Researcher: The target is the flagellar protein FliT from an unclassified Halomonas: MTPVENVVAAYEKLLAHSTSRLALAREGHWAQLAQQEADYLAEVESLKTLEARYQRAIEGNTAGVRRKAALIERILKQDRQIQQLAASHRDELRDLMDDSRHRRDLSKLYSAGAGIPSDNQGLR

The starting design is a 65-residue minibinder: MSDLSLEEQIEVLDRIIEAYPFAEQSDEVISLAAVGLPPGEIRAGLRSGKSLAEAVEEADERRRQ

Folding the sequences together gives this model.
């Protein structure tokens, strides 16, 4: 494989991993996605090393430069979607926690002798 | 995994959000995409609302002329 083909193949592999991670996020498999984090980041660092090695060969290849930019754009778009899904789910969980805590706090306040009657509990 | 408390699930999600390797439109991403092209032209294209692929294509076409 030529240097340009090696770099493009590395981006294609990273895109495939990003696609698999997006599928995990859409299915709600967050623990699995977190477990892949170190491997995914290591693949990105390996790709940066490969880029630095073959920079001059890439510069002279217009088709390679354009294809690489398209692959990077797709990876960025998918990674943003994963972040948006994660943030949306996190916000839902925070809302559930805050609502549950709010109800417990109100219950404690009113059960401490400040009762608001819709039923008269003092008549028991 | 499915045994995690709500707080633990939120912590996992926060870690996922923070650990993403490509900051959108960072100097690092522009440097990777702009091999052999002026990074300033790529950055200007992105700021005007063009996609990364569009900015790179336009800069490459300009260089070839």

Where do they meet?

Modeller: On the target's helices. The binder's first helix lies against target residues including W30, R90 and L93. The following loop reaches the target's V44, I75 and D79, and the fourth helix lies near its T62, R66 and E73. All structures here, and all verdicts on binding, are computed rather than measured. Each mutant is compared with the template, the best design so far.

Researcher: The binder's loop residue G36 only grazes the target's E59. What does G36E do?

Modeller: Predicted affinity decreases sharply, and the mutant cannot be placed on the target with confidence. Repulsion from E59 is conceivable, but the loop may also need glycine's small size or backbone freedom.

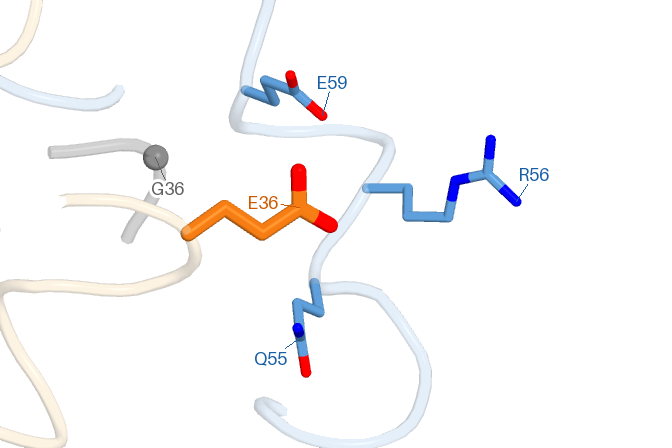
G36E beside the target's Q55, R56 and E59, with the old side chain gray, the new one orange and target residues blue. Only one of the repeated predictions is pictured each time, with dashes for its possible hydrogen bonds; only those that persist from model to model count as bonds in the text.

Researcher: E24, in a binder loop, forms a salt bridge with the target's R80. What about E24K?

Modeller: Computed binding is about the same. The lysine finds no lasting partner, and nearby contacts shuffle, with the binder's F22 reaching the target's D79. The bridge appears dispensable, so the template stays.

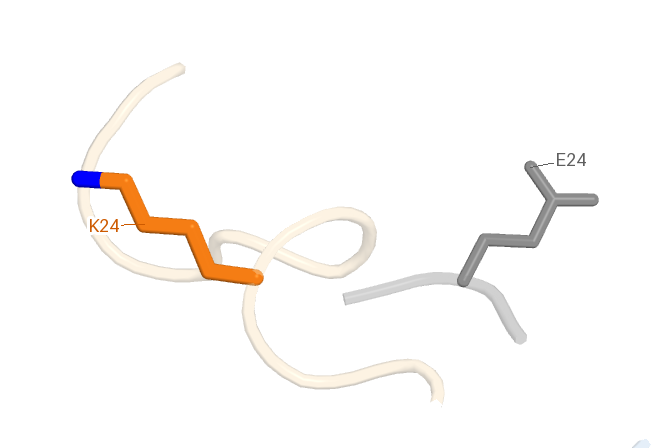
E24K, with the old binder overlaid on the new pose and no target residue near enough to draw.

Researcher: Back at G36, with its faint contact to the target's E59, how does G36K fare?

Modeller: The modelled interaction gets much weaker, again without a reliable placement. Since both charges fare badly, losing glycine is a likelier cause than electrostatics.

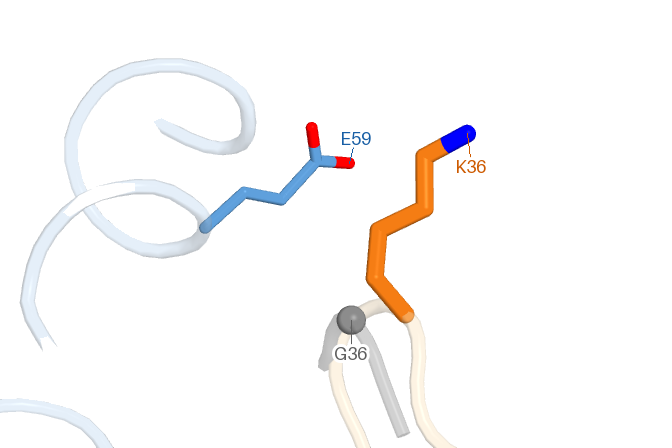
G36K beside the target's E59.

Researcher: L52, in the binder's fourth helix, rests against the target's I72. What happens with L52F?

Modeller: Predicted affinity is lower. Phenylalanine keeps I72 and also touches the target's E73, so lost contacts don't explain it. Perhaps the rigid ring fits less comfortably than leucine.

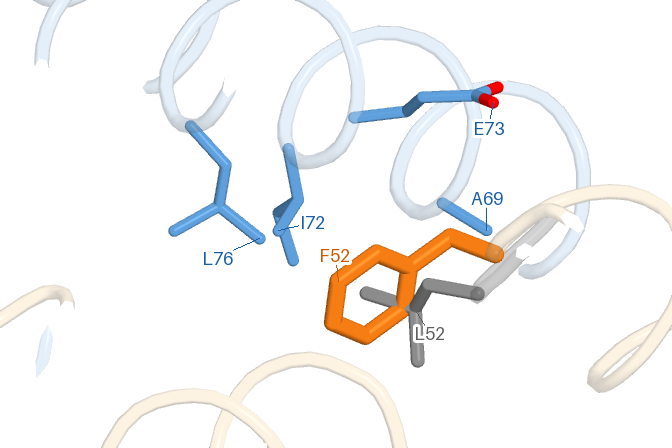
L52F with the target's A69, I72, E73 and L76.

Researcher: In the first helix, I10 nestles against the target's R90, L93 and R94. And I10N?

Modeller: Computed binding goes down steeply, and no dependable complex emerges. Leucine and the carbon stems of arginines offer a greasy surface, which a small polar amide probably covers poorly.

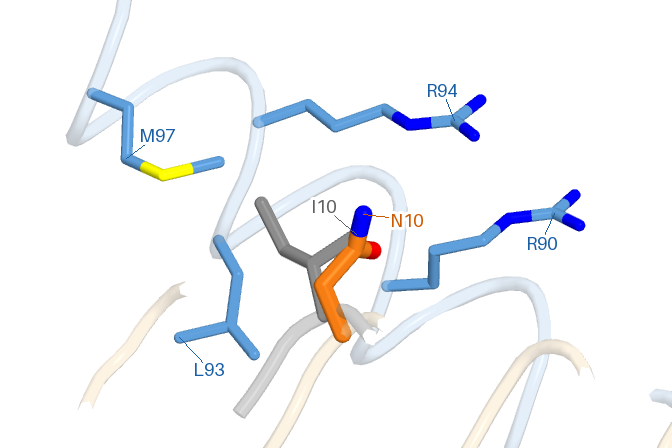
I10N with the target's R90, L93, R94 and M97.

Researcher: V12, on the same helix, just brushes the target's W30 and A34. What does V12W give?

Modeller: A weaker modelled interaction. Tryptophan lies against the target's A31 and A34, while the binder's distant D60 loses the target's T62. The bulky ring may nudge the whole binder out of position.

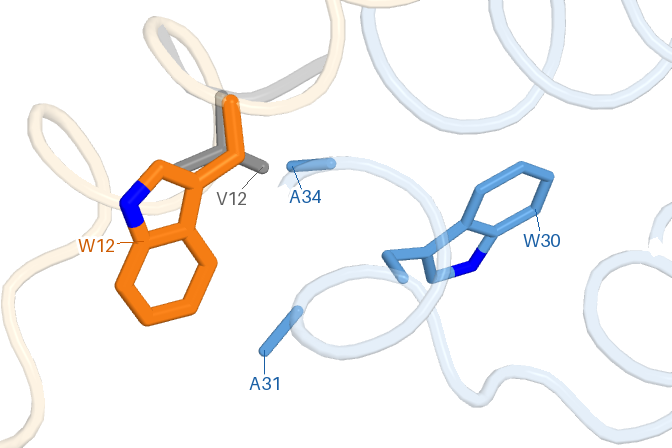
V12W with the target's W30, A31 and A34.

Researcher: The binder's terminal M1 scarcely reaches the target's A31. How about M1F?

Modeller: Predicted affinity hardly changes. The ring settles against the target's W30, but a contact from a presumably mobile chain end may be worth little.

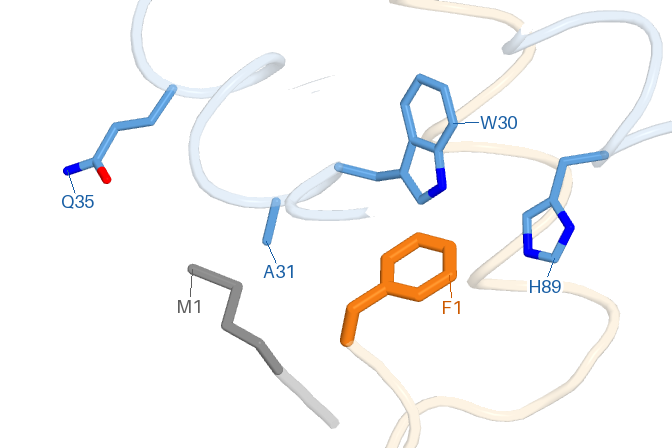
M1F with the target's W30, A31, Q35 and H89.

Researcher: E7, in the first helix, leans on the target's M97. What follows from E7H?

Modeller: Computed binding holds steady. Histidine touches M97 too, which suggests that this contact doesn't need a negative charge.

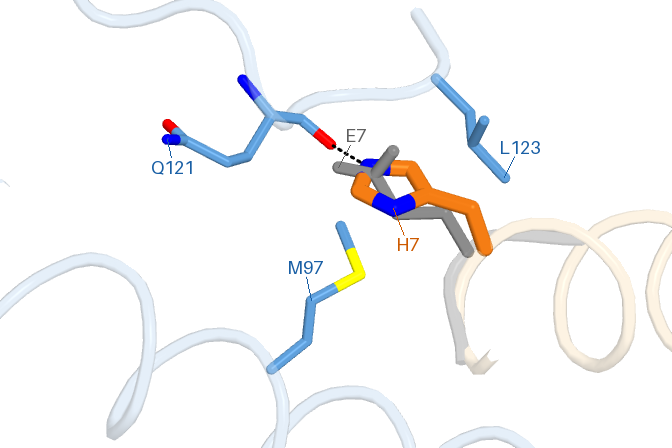
E7H with the target's M97, Q121 and L123.

Researcher: R15 in the first helix forms a salt bridge with the target's E37, and A53 in the fourth makes a backbone hydrogen bond to the target's E73. What does R15E/A53V do?

Modeller: The modelled interaction is about as strong as before. The new glutamate only skims E37, and valine meets the target's A69 and A70. The binder's D60 loses the target's T62 and R66, and its V35 loses the target's E59. Gains may offset losses, but the two substitutions can't be judged separately.

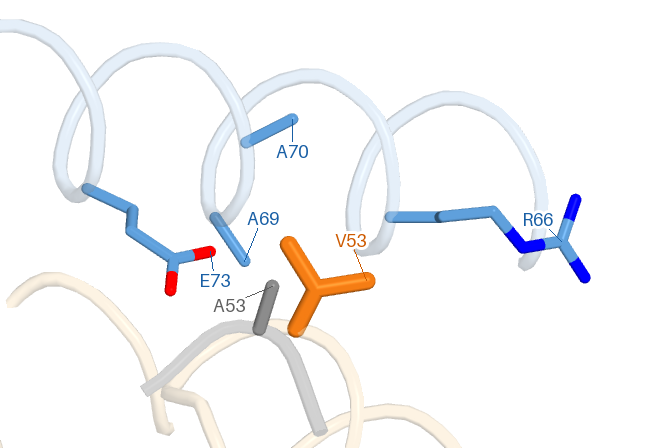
A53V with the target's R66, A69, A70 and E73.

Researcher: Returning to M1 and its slight touch on the target's A31, what about M1Q?

Modeller: Predicted affinity stays level. Glutamine makes no persistent contact with the target. With aromatic and polar replacements both neutral, this position seems to contribute little.

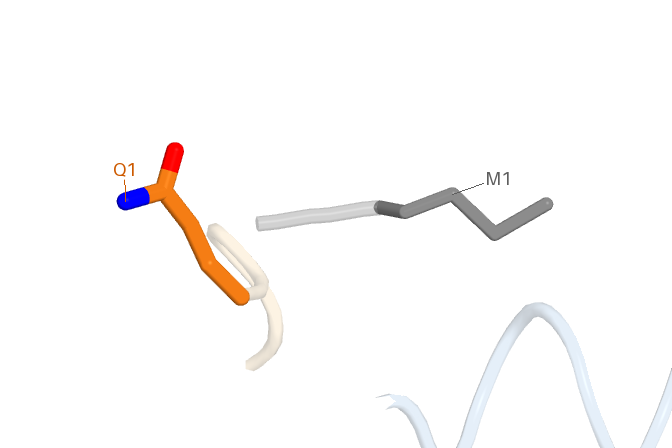
M1Q, with the old binder overlaid on the new pose and no target residue near enough to draw.

Researcher: The binder's loop residue Y20 lies against the target's D79 and Q83. How does Y20F come out?

Modeller: Computed binding is essentially unchanged. Phenylalanine keeps both neighbours and adds the target's I82, while the binder's D14 loses its salt bridge to the target's R94. The hydroxyl looks unnecessary.

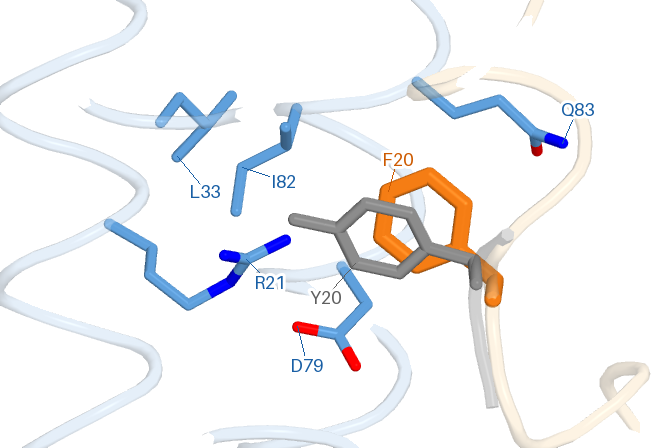
Y20F with the target's R21, L33, D79, I82 and Q83.

Researcher: I16, in the first helix, sits against the target's W30, L33 and A34. What happens with I16Y?

Modeller: Predicted affinity is far lower, and the binder's position becomes uncertain. This hydrophobic spot probably accommodates isoleucine but lacks room for a long ring with a polar tip.

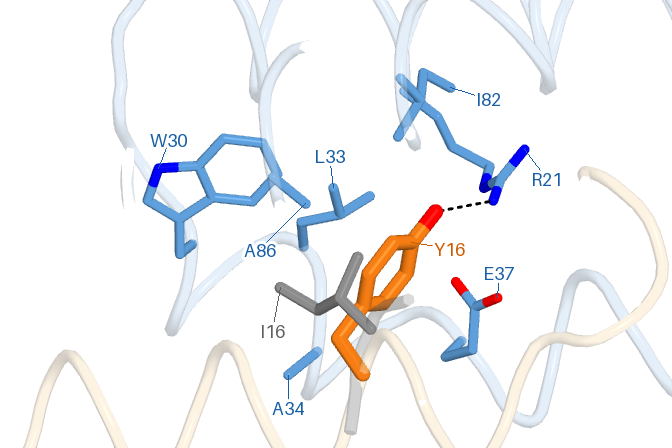
I16Y with the target's R21, W30, L33, A34, E37, I82 and A86.

Researcher: Take I10 again, against the target's R90, L93 and R94. What does I10Y do?

Modeller: The modelled interaction gets weaker. Tyrosine keeps those neighbours, adds the target's M97 and hydrogen bonds to R94. However, the binder's Q9 loses L93, and its D14 loses the bridge to R94. Together with the asparagine result, this suggests that a compact hydrophobic side chain fits best.

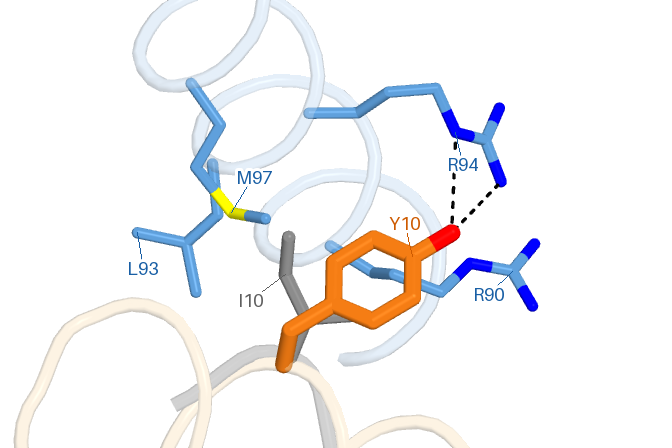
I10Y with the target's R90, L93, R94 and M97.

Researcher: R15 pairs with the target's E37, and the loop residue P21 contacts the target's Y40, L41 and V44. What about R15F/P21I?

Modeller: Computed binding goes down. Phenylalanine rests on the target's A34 and E37, but isoleucine has no stable contact, and the binder's I17 loses its backbone hydrogen bond to the target's Q83. Proline may hold the loop in shape, though either substitution could be responsible.

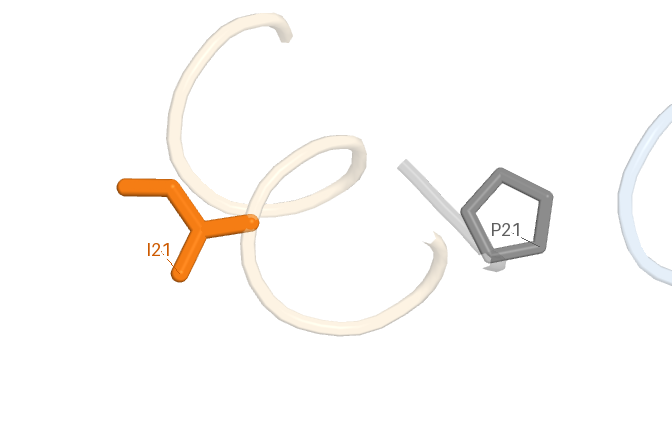
P21I, with the old binder overlaid on the new pose and no target residue near enough to draw.

Researcher: A19, in that loop, touches the target's E37. How does A19K fare?

Modeller: There is no real change in predicted affinity. Lysine lies along E37 without forming a salt bridge, so the opposite charge apparently adds little.

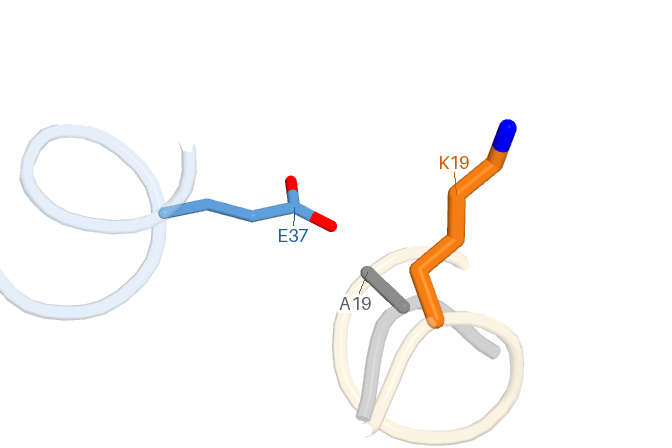
A19K beside the target's E37.

Researcher: E7 touches the target's M97, and I16 its W30, L33 and A34. What comes of E7Y/I16G?

Modeller: Predicted affinity decreases. Tyrosine retains M97, whereas glycine gives up the hydrophobic patch and only grazes the target's E37. Stripping away isoleucine, and putting a flexible residue in a helix, is the likelier cause, although neither substitution appears alone.

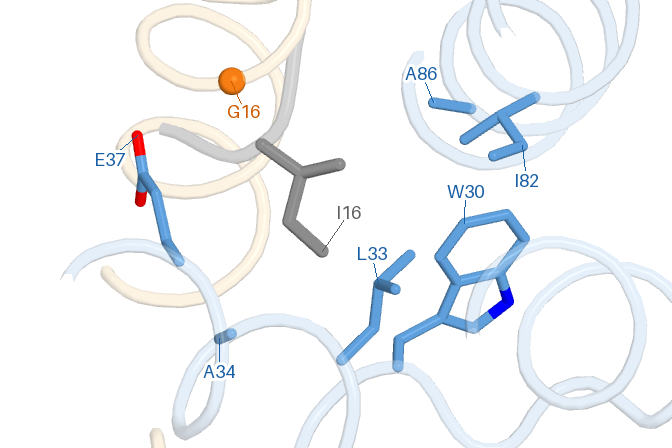
I16G with the target's W30, L33, A34, E37, I82 and A86.

Researcher: Back to Y20, against the target's D79 and Q83. What does Y20L do?

Modeller: The modelled interaction gets stronger, and this mutant becomes the template. Leucine keeps both neighbours and adds the target's I82. The binder's A19 gains the target's L41, and its F22 gains I72 and D79, although its I17 loses the hydrogen bond to Q83 and its V29 loses L76. Phenylalanine also reaches I82 without benefit, so the gain may come from a smaller side chain letting the loop settle.

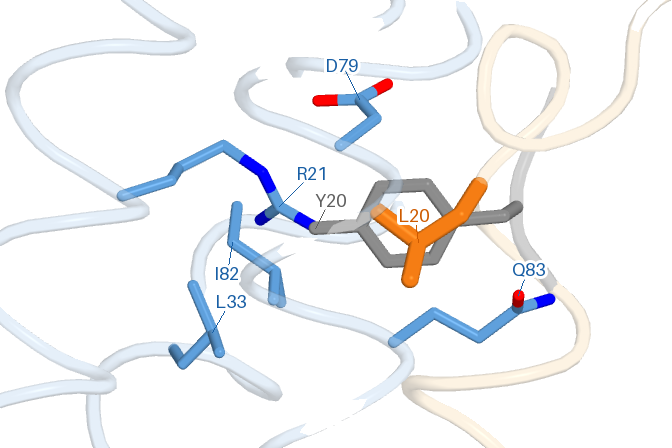
Y20L with the target's R21, L33, D79, I82 and Q83.

Researcher: On that template, the loop residue V35 contacts the target's Q55 and I58. What about V35G?

Modeller: Computed binding goes up, so V35G joins Y20L in the template. Glycine makes only light contact with the target's I58, E59, V65 and K68, which doesn't explain the gain. It may relieve crowding or let the loop turn more easily.

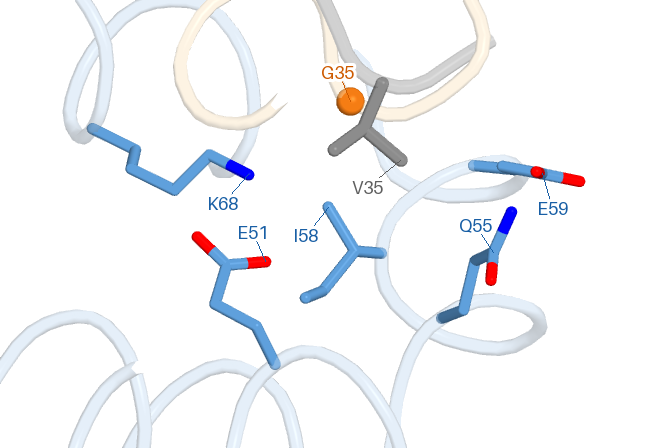
V35G with the target's E51, Q55, I58, E59 and K68.

Researcher: The loop residue Q25 touches the target's L76 and R80. D60, in the fourth helix, contacts the target's T62 and forms a salt bridge with its R66. How does Q25P/D60Q fare?

Modeller: Predicted affinity increases, and both substitutions are kept. Proline retains L76, while glutamine hydrogen bonds to R66 and the backbone of T62. The binder's L52 gains the target's E73, though a few contacts lapse, including that of its I17 with the target's Q83. Proline may stiffen the loop and glutamine may reach its partners more easily, but the credit can't be divided.

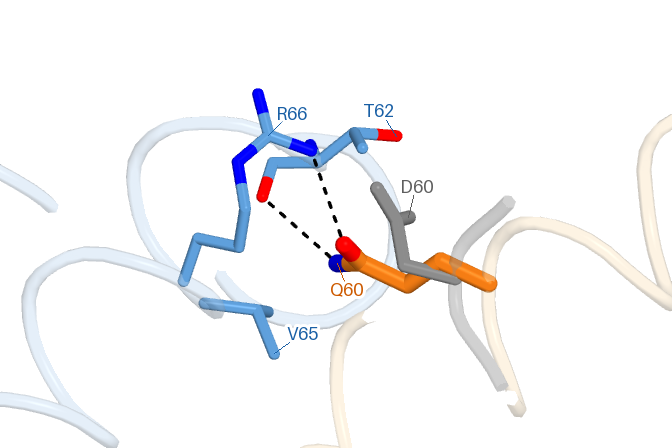
D60Q with the target's T62, V65 and R66.

Researcher: Which design comes out best overall?

Modeller: The one carrying Y20L/Q25P/V35G/D60Q. Its predicted affinity is far higher than the starting design's, and its interface is modelled with confidence. Its sequence is: MSDLSLEEQIEVLDRIIEALPFAEPSDEVISLAAGGLPPGEIRAGLRSGKSLAEAVEEAQERRRQ

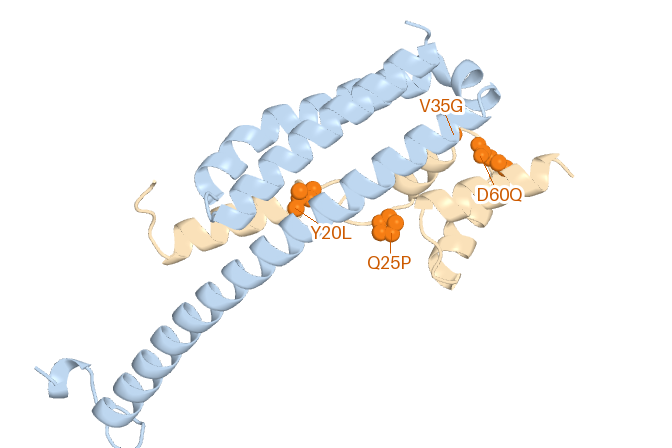
The final complex, with the target pale blue, the binder pale orange and the side chains that differ from the start as orange spheres.

Researcher: So what does this target want from a binder?

Modeller: The predictions favor compact hydrophobic side chains at the main contacts. That means isoleucine at binder position 10 against the target's R90, L93 and R94, isoleucine at 16 against its W30, L33 and A34, and leucine at 52 against its I72. Leucine also suits position 20, beside the target's D79, I82 and Q83. The binder's L13, I17 and F22 make broad contacts and its D14 bridges to the target's R90 and R94, though none of these is varied.

In the loops, the predictions favor glycine at binder positions 35 and 36, and tentatively keeping proline at 21. Proline at 25 and glutamine at 60 are supported only as a pair. Binder positions 1, 7, 19 and 24 tolerate the single substitutions tried.

The predictions argue against aromatic rings at binder positions 10, 12, 16 and 52, a small polar residue at 10, a charged residue at 36, and probably glycine at 16. On this surface they seem to reward a comfortable fit more than added bulk.